Minibinder variants against an archaeal dephospho-CoA kinase

The target was the GTP-dependent dephospho-CoA kinase of Cenarchaeum symbiosum.

Target sequence: MGTLILDSMVNKEAVLREAPPGTILVTVGDVTSERISGFGMTPLLQIIDGKTRRAAHEPAGPPPDVEIIRCENPAGGISPECIETIRRALGSSSPLRLVVSGEEDLLVIPACIYAPDGAVIMYGQPGRGLVAIHVDAGIRYKAKGLLDSVS

Starting binder sequence: MTKKEKSFVRILRELFKESPIFAMTILYLIFRRSAKVLRNAKSKAGKKLYRKIMNLIRRIEADEPLTDAYITEMIDVFLEIVRYRKAQAAQ

Predicted complex (target, then binder):
């Protein structure tokens, strides 16, 4: 199941309606991850490339309980390294920030494959708003079926 | 169509029926990624595919309402991308 929250309607209440407390949350994109953190929420996994300027937001210091992990995802697909990194991250009991060298947006696909049922993947779609994907067995099966098309 | 291509098409059509937002998200990401790879394509086929992809990106970003013709066009361009990537990998 997928939901689009228009940019003008994105706020803490709207996000909490899609991902109530206790929901396993994954955020994809630097701007999206910063917005969610700014609402006081800590996703199990943040997937970023670290290139977006954050002039209006400045963290006081490193997140105290968020471990940094890394993978390389060169242009043209989804690397096996990043797939494995995401698989391991989504089995973690502690929050992780994945910093991707290359392009991070297609990593929505392995996130949908390896996130547990009931998890929510949030991706900021340029020009439209925040997409919230509610993972279930059907979504996972179809994401698996499309993975070969991008790898 | 190959067996893999038939499977991709079936999956995408099921997604458009069951979760249009997810279907559009996946295709949009694939189109954006492919456009970055193809923007400097030198072949006539690559340049033509690039223009088709950029047109679809613009329409998705403009929130064009879904129709059967629009969905079919997106799936057709997706298949062109798959075939182009396979042809390039064989060289």
């Amino acid at each position: 199941m997928g939901t689009l929250i228009l940019d003008s309607m994105v706020n803490k209440e709207a996000v909490l309606r899609e991902a109530p407390p206790g929901t396993i949350l994954v955020t994809v994109g630097d701007v999206t991850s910063e917005r969610i953190s700014g609402f006081g929420m800590t996703p199990l996994l943040q997937i970023i490339d670290g290139k977006t300027r954050r002039a209006a937001h400045e963290p006081a210091g490193p997140p105290p309980d968020v471990e940094i992990i890394r993978c390389e995802n060169p242009a043209g697909g989804i690397s096996p390294e990043c797939i494995e990194t995401i698989r391991r991250a989504l089995g973690s009991s502690s929050p992780l920030r994945l910093v991707v060298s290359g392009e991070e947006d297609l990593l929505v696909i392995p996130a949908c494959i390896y996130a547990p049922d009931g998890a929510v993947i949030m991706y900021g779609q340029p020009g439209r708003g925040l997409v919230a994907i509610h993972v279930d067995a059907g979504i996972r099966y179809k994401a698996k079926g499309l993975l070969d098309s991008v790898s | 169509m190959t067996k893999k291509e038939k499977s991709f098409v079936r999956i995408l059509r099921e997604l458009f029926k069951e979760s249009p937002i997810f279907a559009m998200t996946i295709l949009y990401l694939i189109f954006r990624r492919s456009a970055k790879v193809l923007r400097n394509a030198k072949s006539k086929a690559g340049k033509k595919l690039y223009r088709k992809i950029m047109n679809l990106i613009r329409r998705i970003e403009a929130d064009e309402p879904l129709t059967d013709a629009y969905i079919t066009e997106m799936i057709d361009v997706f298949l062109e991308i798959v075939r182009y990537r396979k042809a390039q990998a064989a060289q």

All structures and changes in binding were predicted computationally, not measured in the laboratory.

The first design carried Glu18Ile/Glu61Val. In the starting binder, Glu18 in helix 1 formed a salt bridge with target Lys142, while Glu61 in helix 3 grazed target Pro126, Gly127 and Arg128. Predicted affinity fell sharply, and the start remained the running best. Ile18 lay against target Gly138 and Lys142, and Val61 stayed peripheral. Losing the charge pair may have been costly even though binder Glu14 took it over, but neither mutation was tested alone.

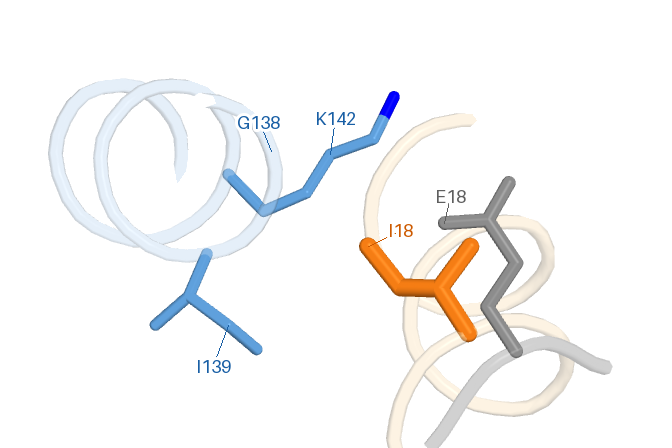
Glu18Ile beside target Gly138, Ile139 and Lys142, with the old side chain in gray, the new one in orange and target residues in blue. Throughout, dashed lines are the polar contacts of just the one model drawn; a bond that most other predictions lack is treated as absent in the text.

Phe78Tyr added a hydroxyl to a helix 4 ring that rested on target Ser149. The design was predicted to bind much worse and was dropped. Tyr78 kept the contact and hydrogen-bonded to the serine, while binder Phe8 lost target Leu146 and binder Tyr28 lost target Gln125. Other contacts formed, however, so the cause of the decline was unclear.

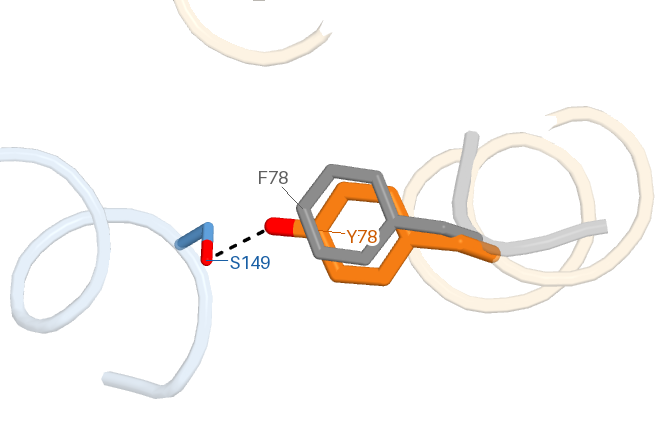
Phe78Tyr next to target Ser149.

Leu29Val shortened a helix 2 side chain that sat against target Asp105, Val108 and Tyr123. It scored far below the running best, so leucine stayed. Valine touched the same residues and also target Leu106, but its smaller volume may have filled this largely nonpolar site poorly.

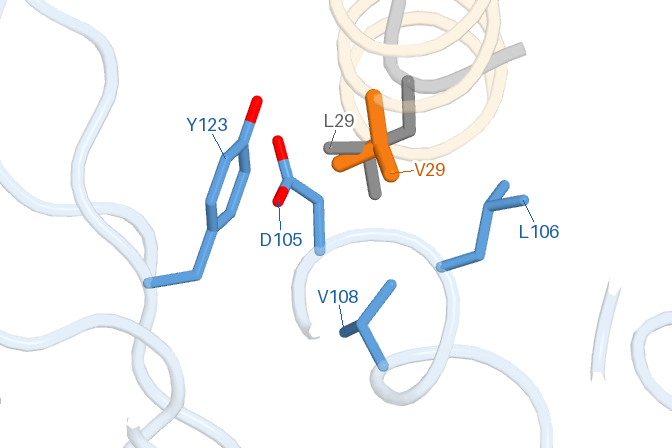
Leu29Val among target Asp105, Leu106, Val108 and Tyr123.

Phe8Ser/Tyr28Thr replaced two aromatic residues: Phe8 in helix 1 contacted target Leu146, Asp148 and Ser149, and Tyr28 in helix 2 contacted target Gln125 and Pro126. Predicted affinity was essentially unchanged, and the pair was not kept. Ser8 hydrogen-bonded to target Ser149, and Thr28 scarcely reached the target. A new salt bridge from binder Glu14 to target Lys142 may have helped offset the lost packing.

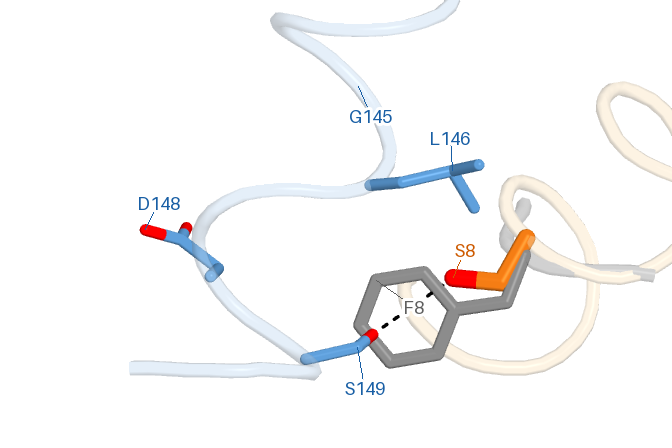
Phe8Ser with target Gly145, Leu146, Asp148 and Ser149.

Leu29Ile/Lys36Ile altered helix 2, where Leu29 met target Asp105, Val108 and Tyr123, and Lys36 formed a salt bridge with target Glu103. This design was predicted to bind better and became the running best. Ile29 added target Leu106 to the leucine's contacts, whereas Ile36 had no consistent partner. Valine had also reached Leu106, so any benefit at position 29 probably required isoleucine's greater bulk as well as its branching, although the two mutations were not separated.

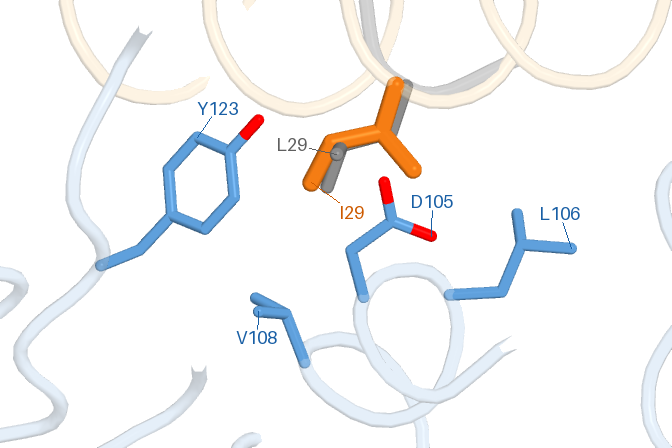
Leu29Ile among target Asp105, Leu106, Val108 and Tyr123.

Leu15Ala trimmed a helix 1 residue that leaned on target Lys142. Predicted affinity rose, and the mutation was carried forward. Ala15 still touched the lysine, while binder Phe22 gained target Lys142 and Ala143 and lost Cys112. The smaller side chain plausibly let that ring settle closer to the target helix.

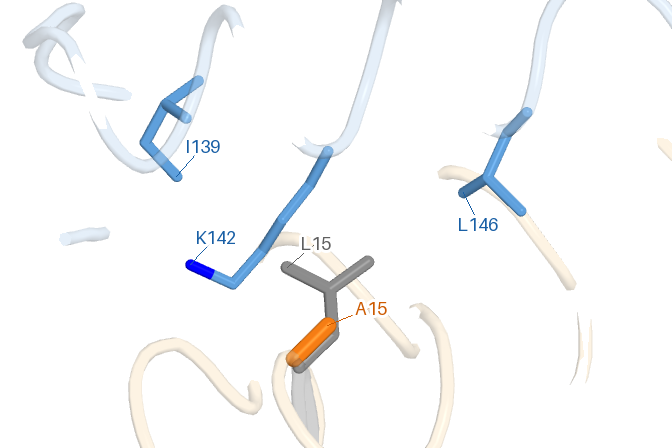
Leu15Ala near target Ile139, Lys142 and Leu146.

Ile29Lys/Phe78Gln put polar residues in place of Ile29, which contacted target Asp105, Leu106, Val108 and Tyr123, and Phe78, which contacted target Ser149. The design scored level with the running best and was set aside. Lys29 retained all but Leu106, and Gln78 hydrogen-bonded to the serine. Lysine's long hydrocarbon stem may have stood in for isoleucine.

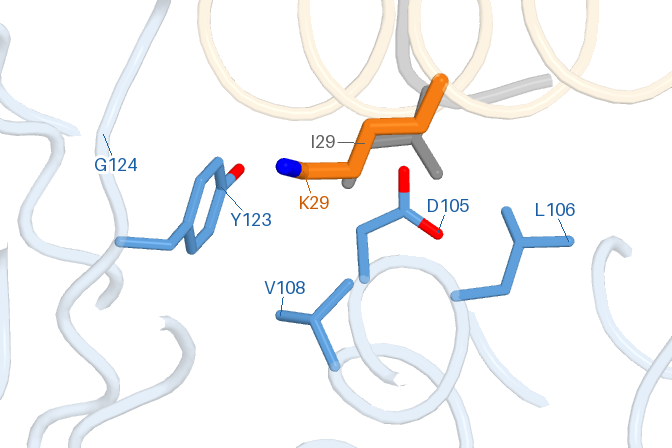
Ile29Lys with target Asp105, Leu106, Val108 and Tyr123.

Asp63Gly removed a binder loop side chain that formed a salt bridge with target Arg128. Predicted affinity hardly moved, and aspartate was retained. Gly63 made little contact, but the backbone of binder Ile60 hydrogen-bonded to the arginine, perhaps compensating.

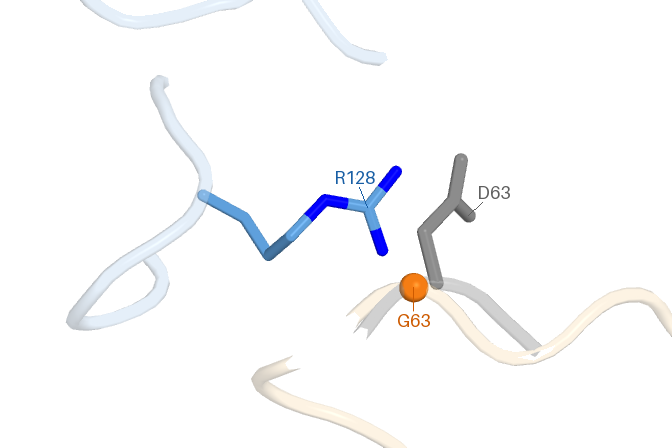
Asp63Gly beside target Arg128.

Phe8His/Val82Gln changed Phe8, then lying across target Gly145, Leu146, Asp148 and Ser149, and Val82 in helix 4, which brushed target Ser149. No appreciable change in binding was predicted, and neither mutation was adopted. His8 touched target Leu146 and Ser149 and hydrogen-bonded to Asp148 and the Gly145 backbone, while Gln82 reached Ser149. The polar bonds seemingly made an even trade for phenylalanine's packing.

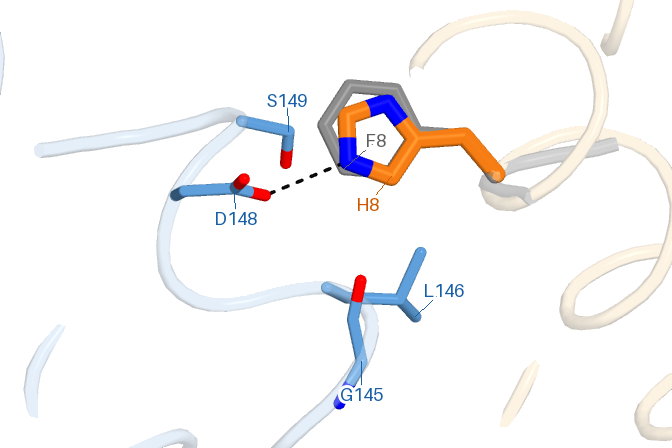
Phe8His with target Gly145, Leu146, Asp148 and Ser149.

Phe8Asn/Asp63Glu replaced the same ring and lengthened the loop residue paired with target Arg128. The design was predicted to bind about as well as the running best, which stood. Asn8 made only a hydrogen bond to target Ser149, and Glu63 touched the arginine without a salt bridge. Apparently neither the ring nor that bridge was essential.

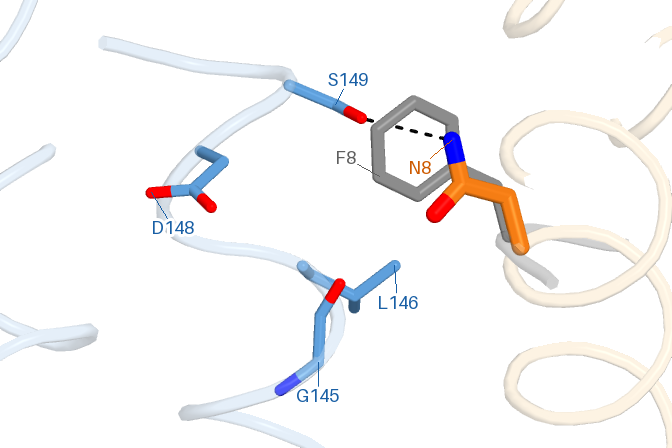
Phe8Asn facing target Gly145, Leu146, Asp148 and Ser149.

Phe8Tyr/Arg33Gln modified the ring on target Gly145, Leu146, Asp148 and Ser149, along with Arg33 in helix 2, which touched target Glu103 and Leu106 and formed a salt bridge with Asp105. The pair was expected to enhance affinity, and this design became the running best. Tyr8 preserved the ring's contacts and added hydrogen bonds to target Asp148 and the Ser149 backbone. Gln33 gave up the salt bridge but hydrogen-bonded to target Glu103 and the Gly76 backbone, and binder Ile36 and Val37 reached target Ala75. Adding polar bonds while retaining packing probably helped, though either mutation could have been responsible.

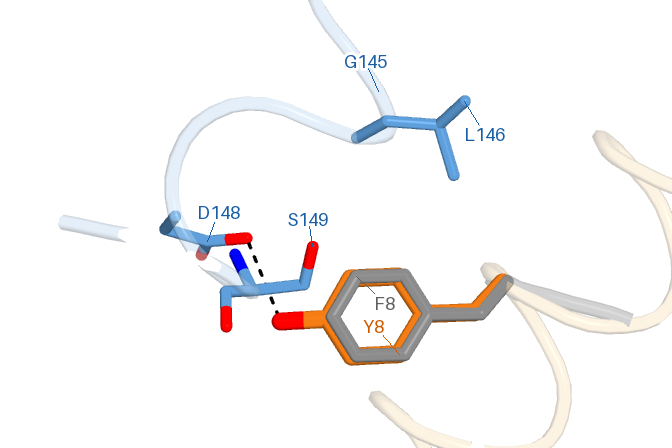
Phe8Tyr with target Gly145, Leu146, Asp148 and Ser149.

Glu18Asp/Leu66Ala shortened the acid paired with target Lys142 and a loop leucine that lacked a stable target contact. Predicted affinity stayed about the same, and the running best was unchanged. Asp18 maintained the salt bridge and Ala66 remained unengaged, suggesting that charge mattered more than length at position 18.

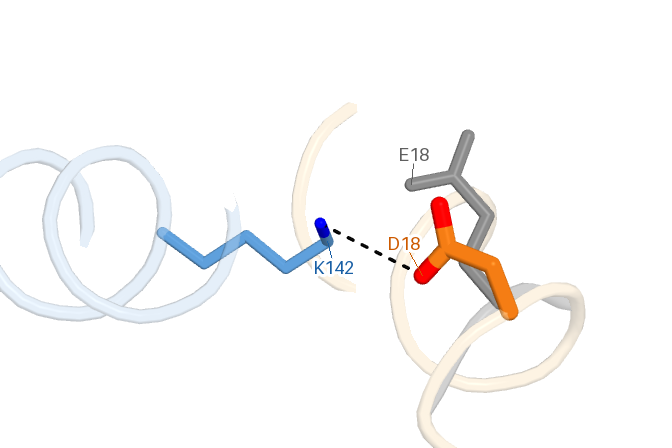
Glu18Asp beside target Lys142.

Asp63Glu, now alone, extended the loop residue that bridged to target Arg128. It scored on a par with the running best and was not retained. Glu63 rested on the arginine without the charge pair, again implying that this bridge contributed little.

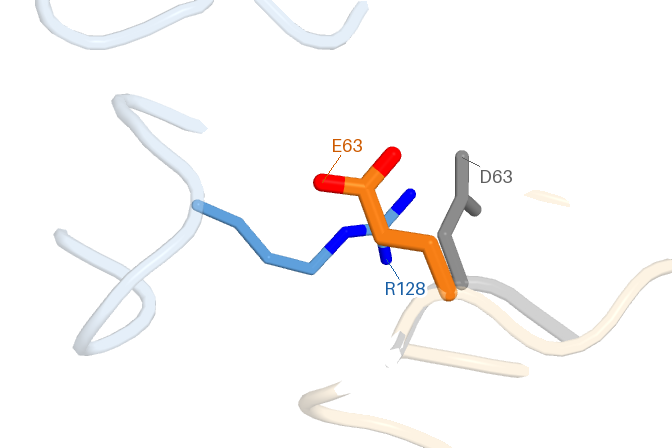
Asp63Glu next to target Arg128.

Ser19Gln/Asp63Gly changed two loop residues: Ser19, which skimmed target Met1 and Ile139, and Asp63, the partner of target Arg128. Predicted binding was similar, so both were left as before. Gln19 contacted target Ile139 and hydrogen-bonded to Lys142, while the binder's Ile60 backbone again engaged the arginine. These gains may have been balanced by contacts lost at binder Tyr8, Ile36 and Val37.

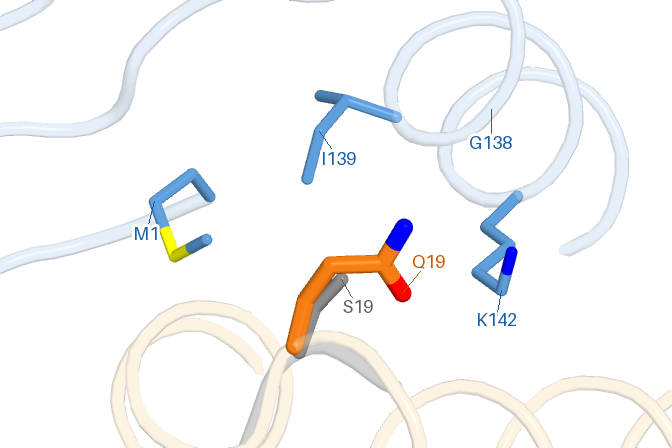
Ser19Gln near target Met1, Gly138, Ile139 and Lys142.

The best design overall carried Phe8Tyr/Leu15Ala/Leu29Ile/Arg33Gln/Lys36Ile and was predicted to bind far better than the start, with a confidently modelled interface.

Final binder sequence: MTKKEKSYVRILREAFKESPIFAMTILYIIFRQSAIVLRNAKSKAGKKLYRKIMNLIRRIEADEPLTDAYITEMIDVFLEIVRYRKAQAAQ

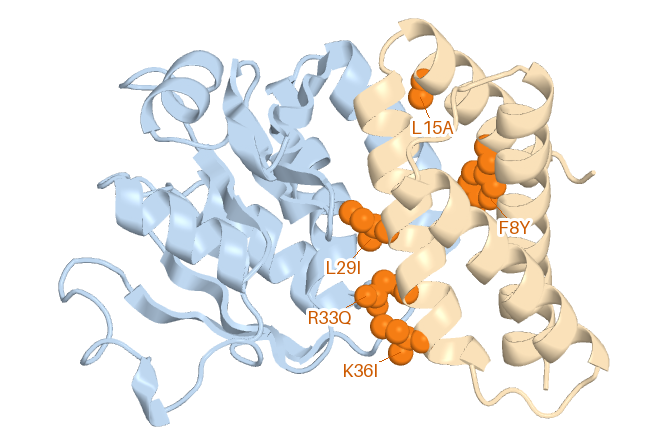
The final complex, with the target in pale blue, the binder in pale orange and side chains that differ from the start as orange spheres.

The predictions favored a binder whose helix 2 laid nonpolar side chains on the target, with Phe22 (never varied) against target Ile133, Ile139 and Ala143, and Ile29 against target Leu106, Val108 and Tyr123. Along the target helix from Lys142 to Ser149, they favored a small residue at binder position 15 and, less certainly, an acid at 18. Tyrosine at 8 and glutamine at 33, both combining packing with hydrogen bonds, were favored as a pair, as were isoleucines at 29 and 36. Position 63 tolerated glycine or glutamate, and position 8 accepted smaller polar residues in paired mutations without gain. The changes to avoid, each expected to reduce affinity greatly, were valine at 29, tyrosine at 78 and the combination Glu18Ile/Glu61Val.